Designing an antibody against a Haladaptatus YD repeat-containing protein

A leucine near the end of a helix, with acidic side chains on one side and an arginine on the other, marks the site studied here on a YD repeat-containing protein from Haladaptatus. The target sequence may represent a single domain, and the binder is an antibody Fv.

Target: MPHRDSDYTPLSPMATEALTHLRTRFGSSESFTYEQAGRVLREHDIESVLVDDLLETLLLRGYLYEVGDNLRITD

Starting design: VH: QVQLQQSGAELVRPGTSVKVSCKASGYKRKKMAFEWIKQRPGQGLEWIGVIFAFSGEINYNEKFRVKATLTADKSSSTAYMQLSSLTSDDSAVYFCARLPRKYWGQGTLVTVSA VL: DIVMTQAAPSVPVTPGESVSISCRSSKSLLDDLGLNHLFWFLQRPGQSPQVLIYRASHRSSGVPDRFSGSGSGTAFTLRISRVEAEDVGVYYCMQNFDAVRTFGSGTRLEIK

The prefixes H: and L: mark the binder's heavy and light chains, each numbered sequentially, and unprefixed residues belong to the target. All structures and outcomes are computational predictions, unconfirmed by experiment.

Initially, the heavy chain surrounds that leucine, L60, and directs basic side chains toward D52, E56, E66 and D69. The light chain meets Y8, R61 and Y63. Each variant is made from the incumbent, the best design so far, and is compared with it.

Predicted binding with H:L99V and L:D98N holds. In CDR-H3, valine reaches L59 as well as the L60 that leucine touched. In CDR-L3, asparagine gives up the aspartate's hydrogen bond to the T9 backbone. The effects may be small or may cancel, and the starting design remains the incumbent.

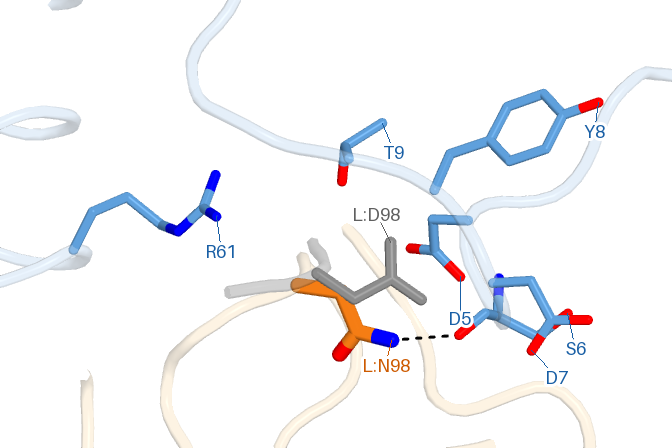
L:D98N is shown near D7, Y8, T9 and R61, with the old side chain gray, the new one orange and the target blue. Each close-up shows one of several predicted models, with close polar atoms joined by dashes; a bond that most other predictions lack is treated as absent in the text.

With H:K102Q and L:L33Y, computed affinity improves greatly over the incumbent. The CDR-L1 leucine touched only Y63, whereas tyrosine also lies against L19 and R23, plausibly because its broad ring covers more surface. The glutamine only grazes E66, where lysine had no steady contact. Tyrosine is the likelier contributor, though it is not tested alone. Both replacements are carried forward.

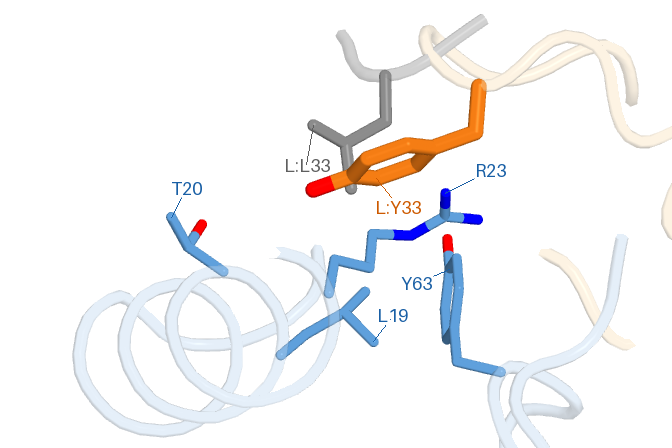
L:L33Y is shown with L19, R23 and Y63.

Following H:P100F, the binder is expected to hold the target much less tightly. The CDR-H3 proline rests against L60, but with phenylalanine the complex cannot be modelled reliably. The large ring may not fit, or the loop may need proline's rigidity. Proline stays.

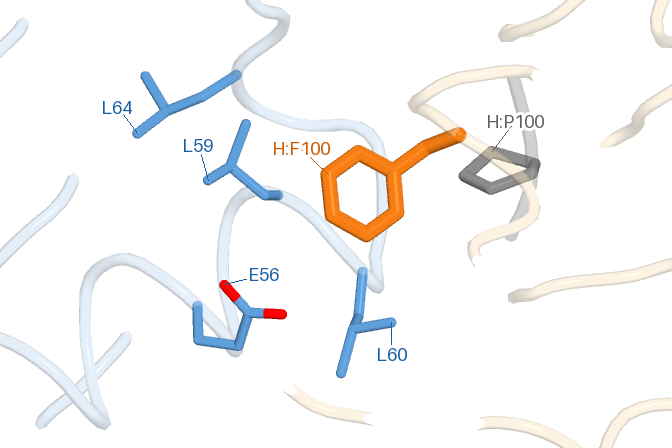
H:P100F is shown with E56, L59 and L60.

After H:A33L and L:D98P, the modelled interface is far less stable, and the pair is discarded. The CDR-H1 alanine sits against E56 and L60, with a backbone hydrogen bond to E56, while the aspartate only skirts P10 and R61 in this incumbent. No dependable arrangement emerges for the variant. Leucine could crowd the helix, or proline could distort CDR-L3.

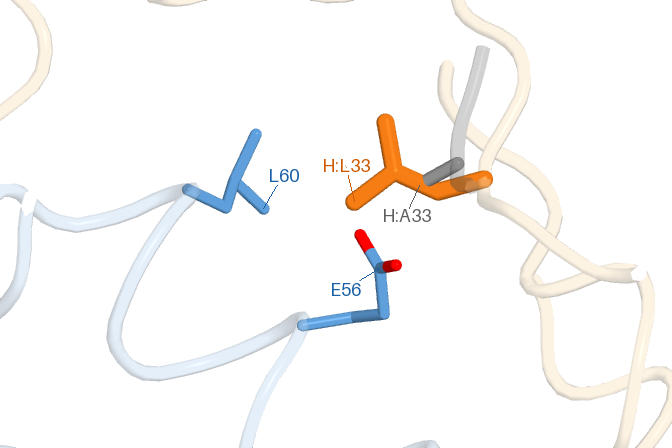
H:A33L is shown with E56 and L60.

Predicted binding with H:F52W, H:R98L and L:D31E worsens sharply, and all are rejected. H:F52 in CDR-H2 lies along D53, E56, T57 and L60, H:R98 forms salt bridges with E56 and E66, and L:D31 hydrogen-bonds to Y63. The variant's placement is uncertain. Extra bulk, lost charge pairing or a longer acid could each be responsible.

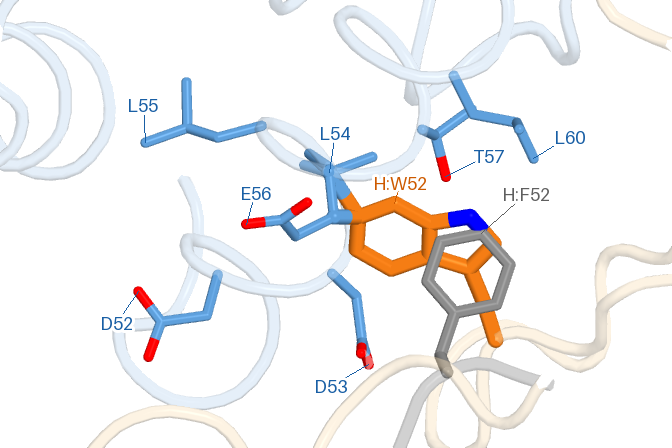
H:F52W is shown with D53, E56, T57 and L60.

With H:R98G and L:A99R, computed affinity falls far below the incumbent's, and neither is kept. Again there is no reliable model of the complex. Glycine cannot replace the arginine's salt bridges to E56 and E66, and the light-chain replacement puts a positive charge where alanine brushed R61. Either could be costly.

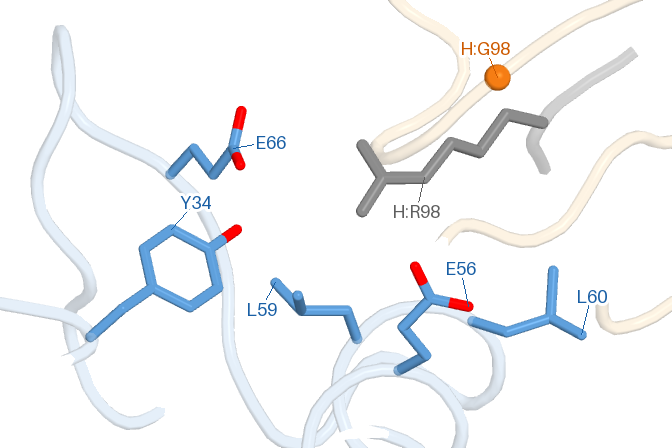
H:R98G is shown with Y34, E56, L60 and E66.

Following H:V50I, L:L35I and L:A99G, the binder is expected to grip much more weakly. H:I50 meets L60 more fully than valine did, but L:I35 loses D75 while retaining Y63 and T74, and glycine remains marginal to R61. Elsewhere, H:Y27 and H:R98 lose their polar bonds to E66, suggesting that the interface shifts. The incumbent stands.

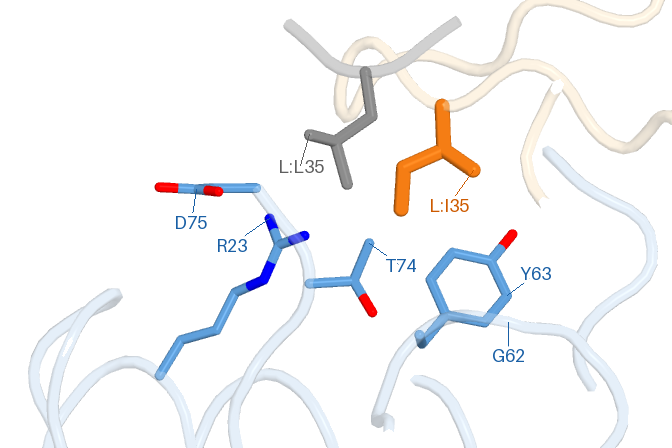
L:L35I is shown with Y63, T74 and D75.

After H:F54Y, H:L99I and L:N96S, the modelled interface is less stable, so the variant is set aside. The heavy-chain positions lose contacts that were already faint. In CDR-L3, asparagine hydrogen-bonded to the L60 backbone and lay against R61, while serine only brushes R61. Its shorter reach is a plausible cause, though not an isolated one.

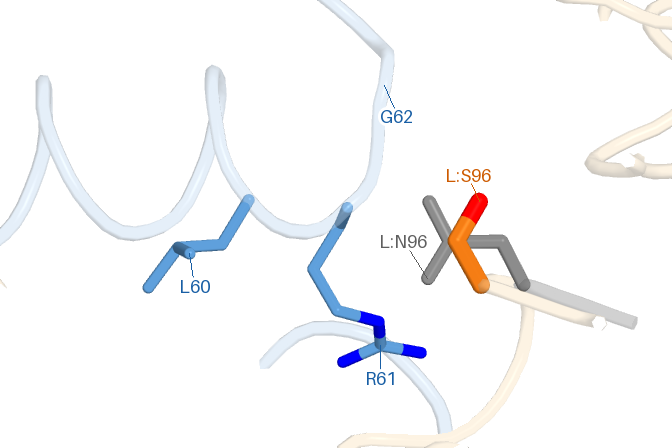
L:N96S is shown with L60, R61 and G62.

Predicted binding with L:F97L is about unchanged. Leucine preserves the main-chain hydrogen bond to R61 and adds contact with Y8, while L:D31 loses its bond to Y63. The aromatic ring appears dispensable, as suits a position that bonds through its backbone. The incumbent keeps phenylalanine.

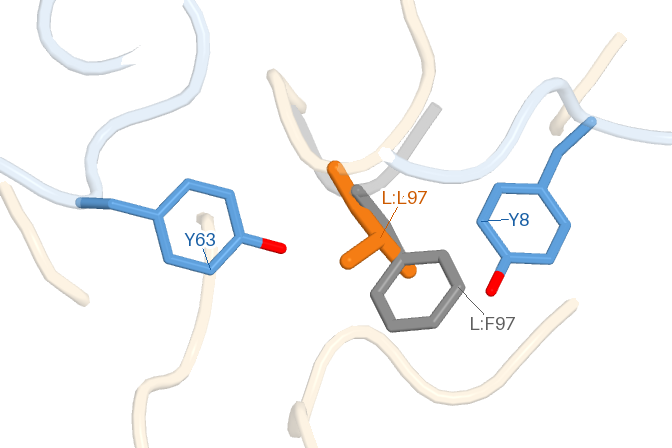
L:F97L is shown with Y8 and Y63.

With H:R29S and L:Y33L, computed affinity drops steeply, and both are rejected. The CDR-H1 arginine lay against Y34 and paired with D52, and the tyrosine covered L19, R23 and Y63. With smaller side chains at both sites, the binder finds no trustworthy placement, and the cost cannot be divided between them.

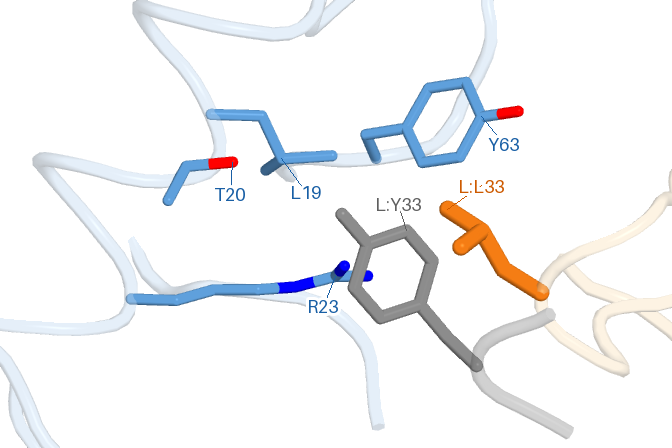
L:Y33L is shown with L19, R23 and Y63.

Following H:R101L, L:L35I and L:A99D, the binder is expected to attach less tightly. The heavy-chain replacement gives up contact with Y65, isoleucine this time loses T74, and aspartate only grazes T9 and R61. Both variants containing L:I35 cover less of the target's C-terminal end with that residue, hinting that leucine's shape fits better. Nothing is carried forward.

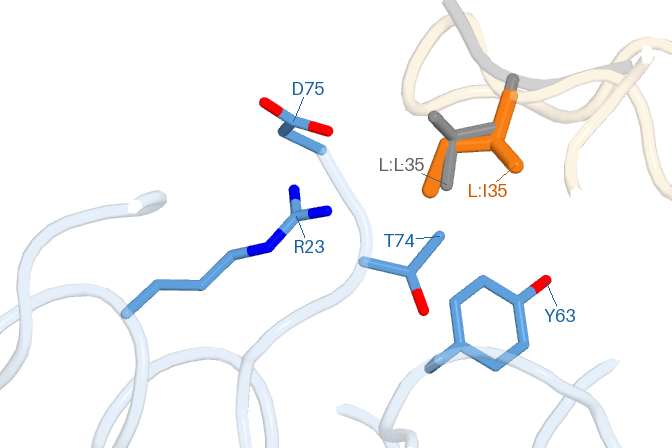
L:L35I is shown with Y63, T74 and D75.

After H:L99D, the modelled interface is less stable, and leucine is retained. Either side chain makes only slight contact with L59 and L60, but neighbouring H:P100 now loses L60. A carboxylate is probably ill suited here, since the target's leucines offer nothing to replace the water it sheds.

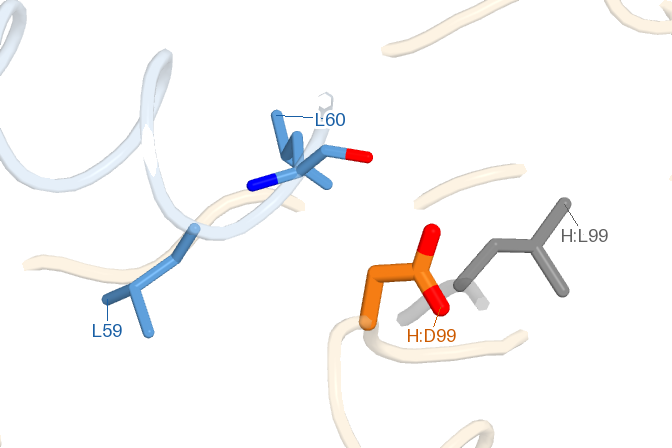
H:L99D is shown with L59 and L60.

Predicted binding with L:K27M improves. Both side chains lie against Y8 from CDR-L1, but methionine offers the ring a flexible nonpolar surface without a charge, which may explain the gain. A backbone hydrogen bond also appears between L:D1 and D7. This variant becomes the incumbent.

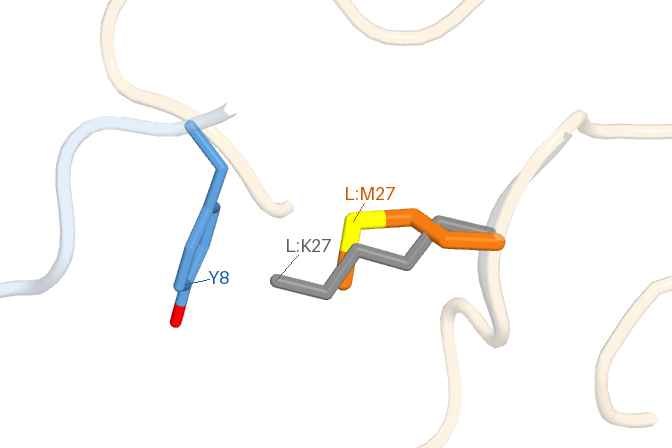
L:K27M is shown with Y8.

With H:F54S, L:F97L and L:A99D, computed affinity rises, and all are carried forward. Serine brushes D52 and D53, where phenylalanine had no steady contact, and may suit that acidic edge better. Leucine keeps the backbone bond to R61 but loses Y8, and aspartate touches T9 as alanine did. H:R29 also regains a salt bridge with E56. No single replacement can be credited.

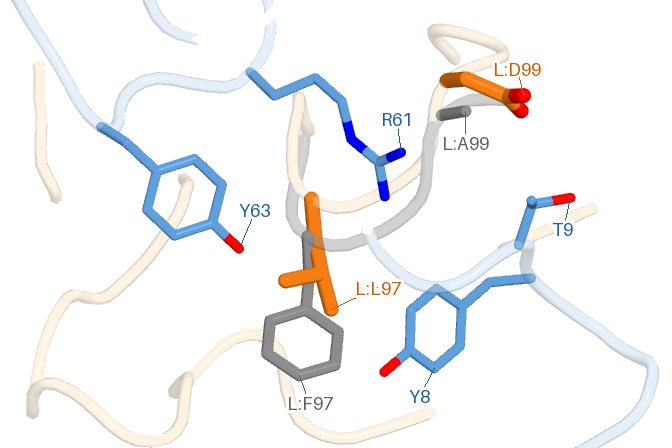
L:F97L and L:A99D are shown with Y8, T9, R61 and Y63.

Following H:M32G, H:P100G and L:D98S, the binder is expected to bind far less tightly. The glycines keep their predecessors' faint contacts, while serine trades Y8 and the T9 backbone for D7. Both H:R29 and H:R98 lose their salt bridges to E56, perhaps because glycine loosens the loops. The variant is dropped.

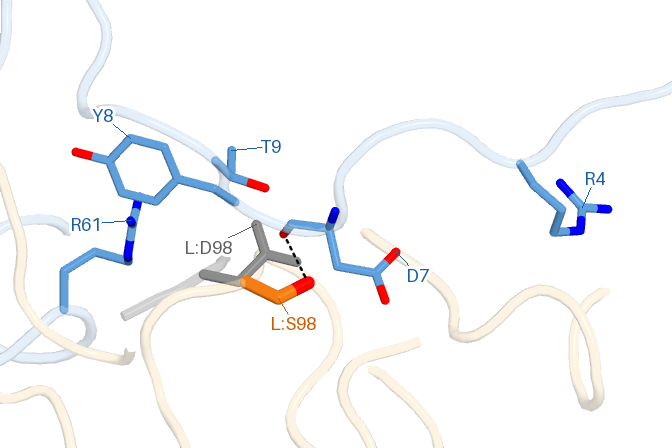
L:D98S is shown with D7, Y8 and T9.

After L:D98S alone, the modelled interface is again far less stable, so the glycines are not needed for a large loss. Serine still touches Y8 but lacks the hydrogen bond to the T9 backbone, and the L:D1 bond to D7 disappears. Asparagine also lost the T9 bond without evident cost, in a different background, so that bond is an incomplete explanation, and side-chain size or shape may matter too. Aspartate stays.

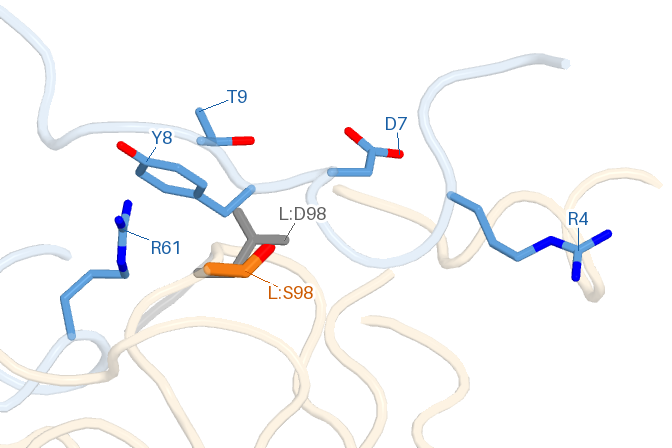
L:D98S is shown with D7, Y8, T9 and R61.

Predicted binding with H:Y27F and H:R29K worsens. Lacking a hydroxyl, phenylalanine loses the tyrosine's hydrogen bonds to Y34 and E66. Lysine retains Y34 and D52 but not E56, plausibly because it cannot span the acids as arginine's broad head does. These conservative replacements both remove polar contacts, and neither is kept.

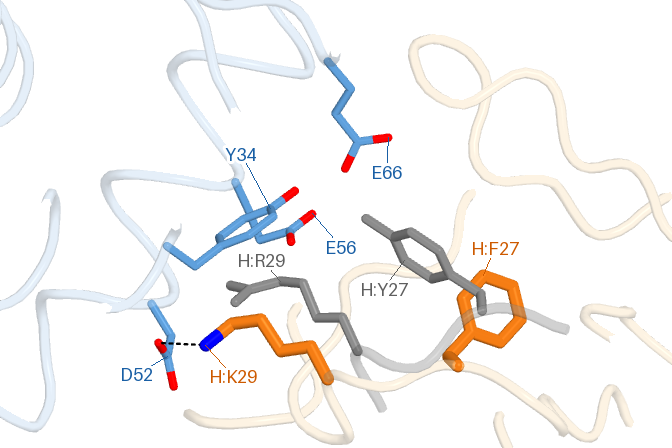
H:Y27F and H:R29K are shown with Y34, D52, E56 and E66.

With H:I58T, H:L99A and L:R101L, computed affinity improves over the incumbent, and the set is adopted. Position H:58 stays clear of the target. Alanine settles against L59 and L60, where leucine had no steady contact in the incumbent, perhaps by allowing a closer approach. L:L101 surrenders a hydrogen bond to the L60 backbone but removes a positive charge from the vicinity of R61. Their separate contributions are unresolved.

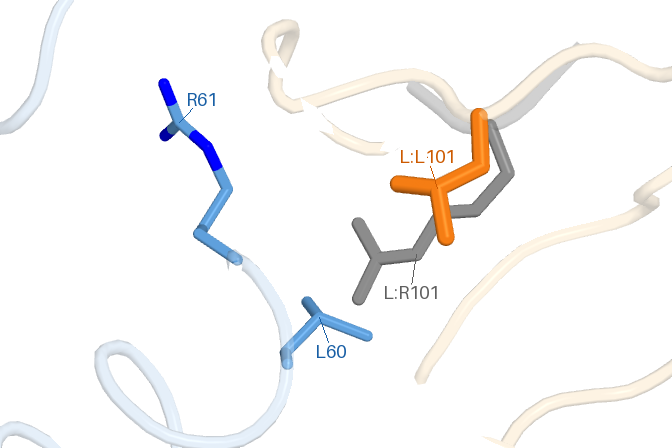
L:R101L is shown with L60 and R61.

This last variant is the best overall, with a confidently modelled interface and predicted binding far better than at the start. It carries H:F54S, H:I58T, H:L99A, H:K102Q, L:K27M, L:L33Y, L:F97L, L:A99D and L:R101L.

Final design: VH: QVQLQQSGAELVRPGTSVKVSCKASGYKRKKMAFEWIKQRPGQGLEWIGVIFASSGETNYNEKFRVKATLTADKSSSTAYMQLSSLTSDDSAVYFCARAPRQYWGQGTLVTVSA VL: DIVMTQAAPSVPVTPGESVSISCRSSMSLLDDYGLNHLFWFLQRPGQSPQVLIYRASHRSSGVPDRFSGSGSGTAFTLRISRVEAEDVGVYYCMQNLDDVLTFGSGTRLEIK

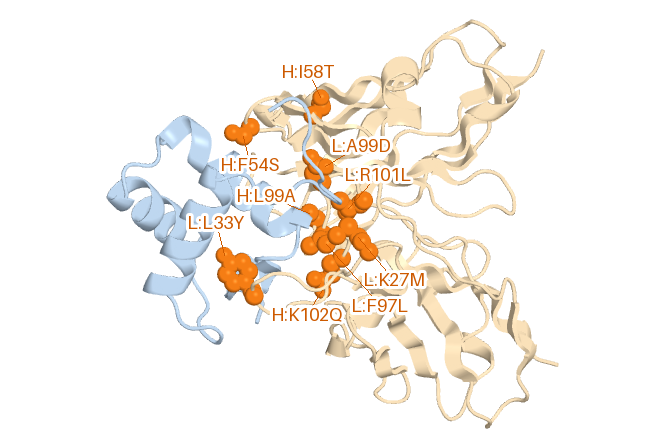
The final complex shows the target in pale blue, the binder in pale orange and side chains that differ from the start as orange spheres.

For this target, the predictions favor compact nonpolar residues around L59, L60 and the adjoining helix, at H:33, H:50 and H:99, with proline at H:100. Toward Y34, D52, E56 and E66, they favor arginines at H:29 and H:98 and tyrosine at H:27. On the light chain, they favor tyrosine at L:33 across L19, R23 and Y63, leucine at L:35 against T74 and D75, methionine at L:27 against Y8, asparagine at L:96 for the backbone of L60 and R61, and aspartate at L:98 beside Y8 and T9. Several of these preferences rest on combined replacements. The clearest choices to avoid, each tested alone, are phenylalanine at H:100, aspartate at H:99 and serine at L:98.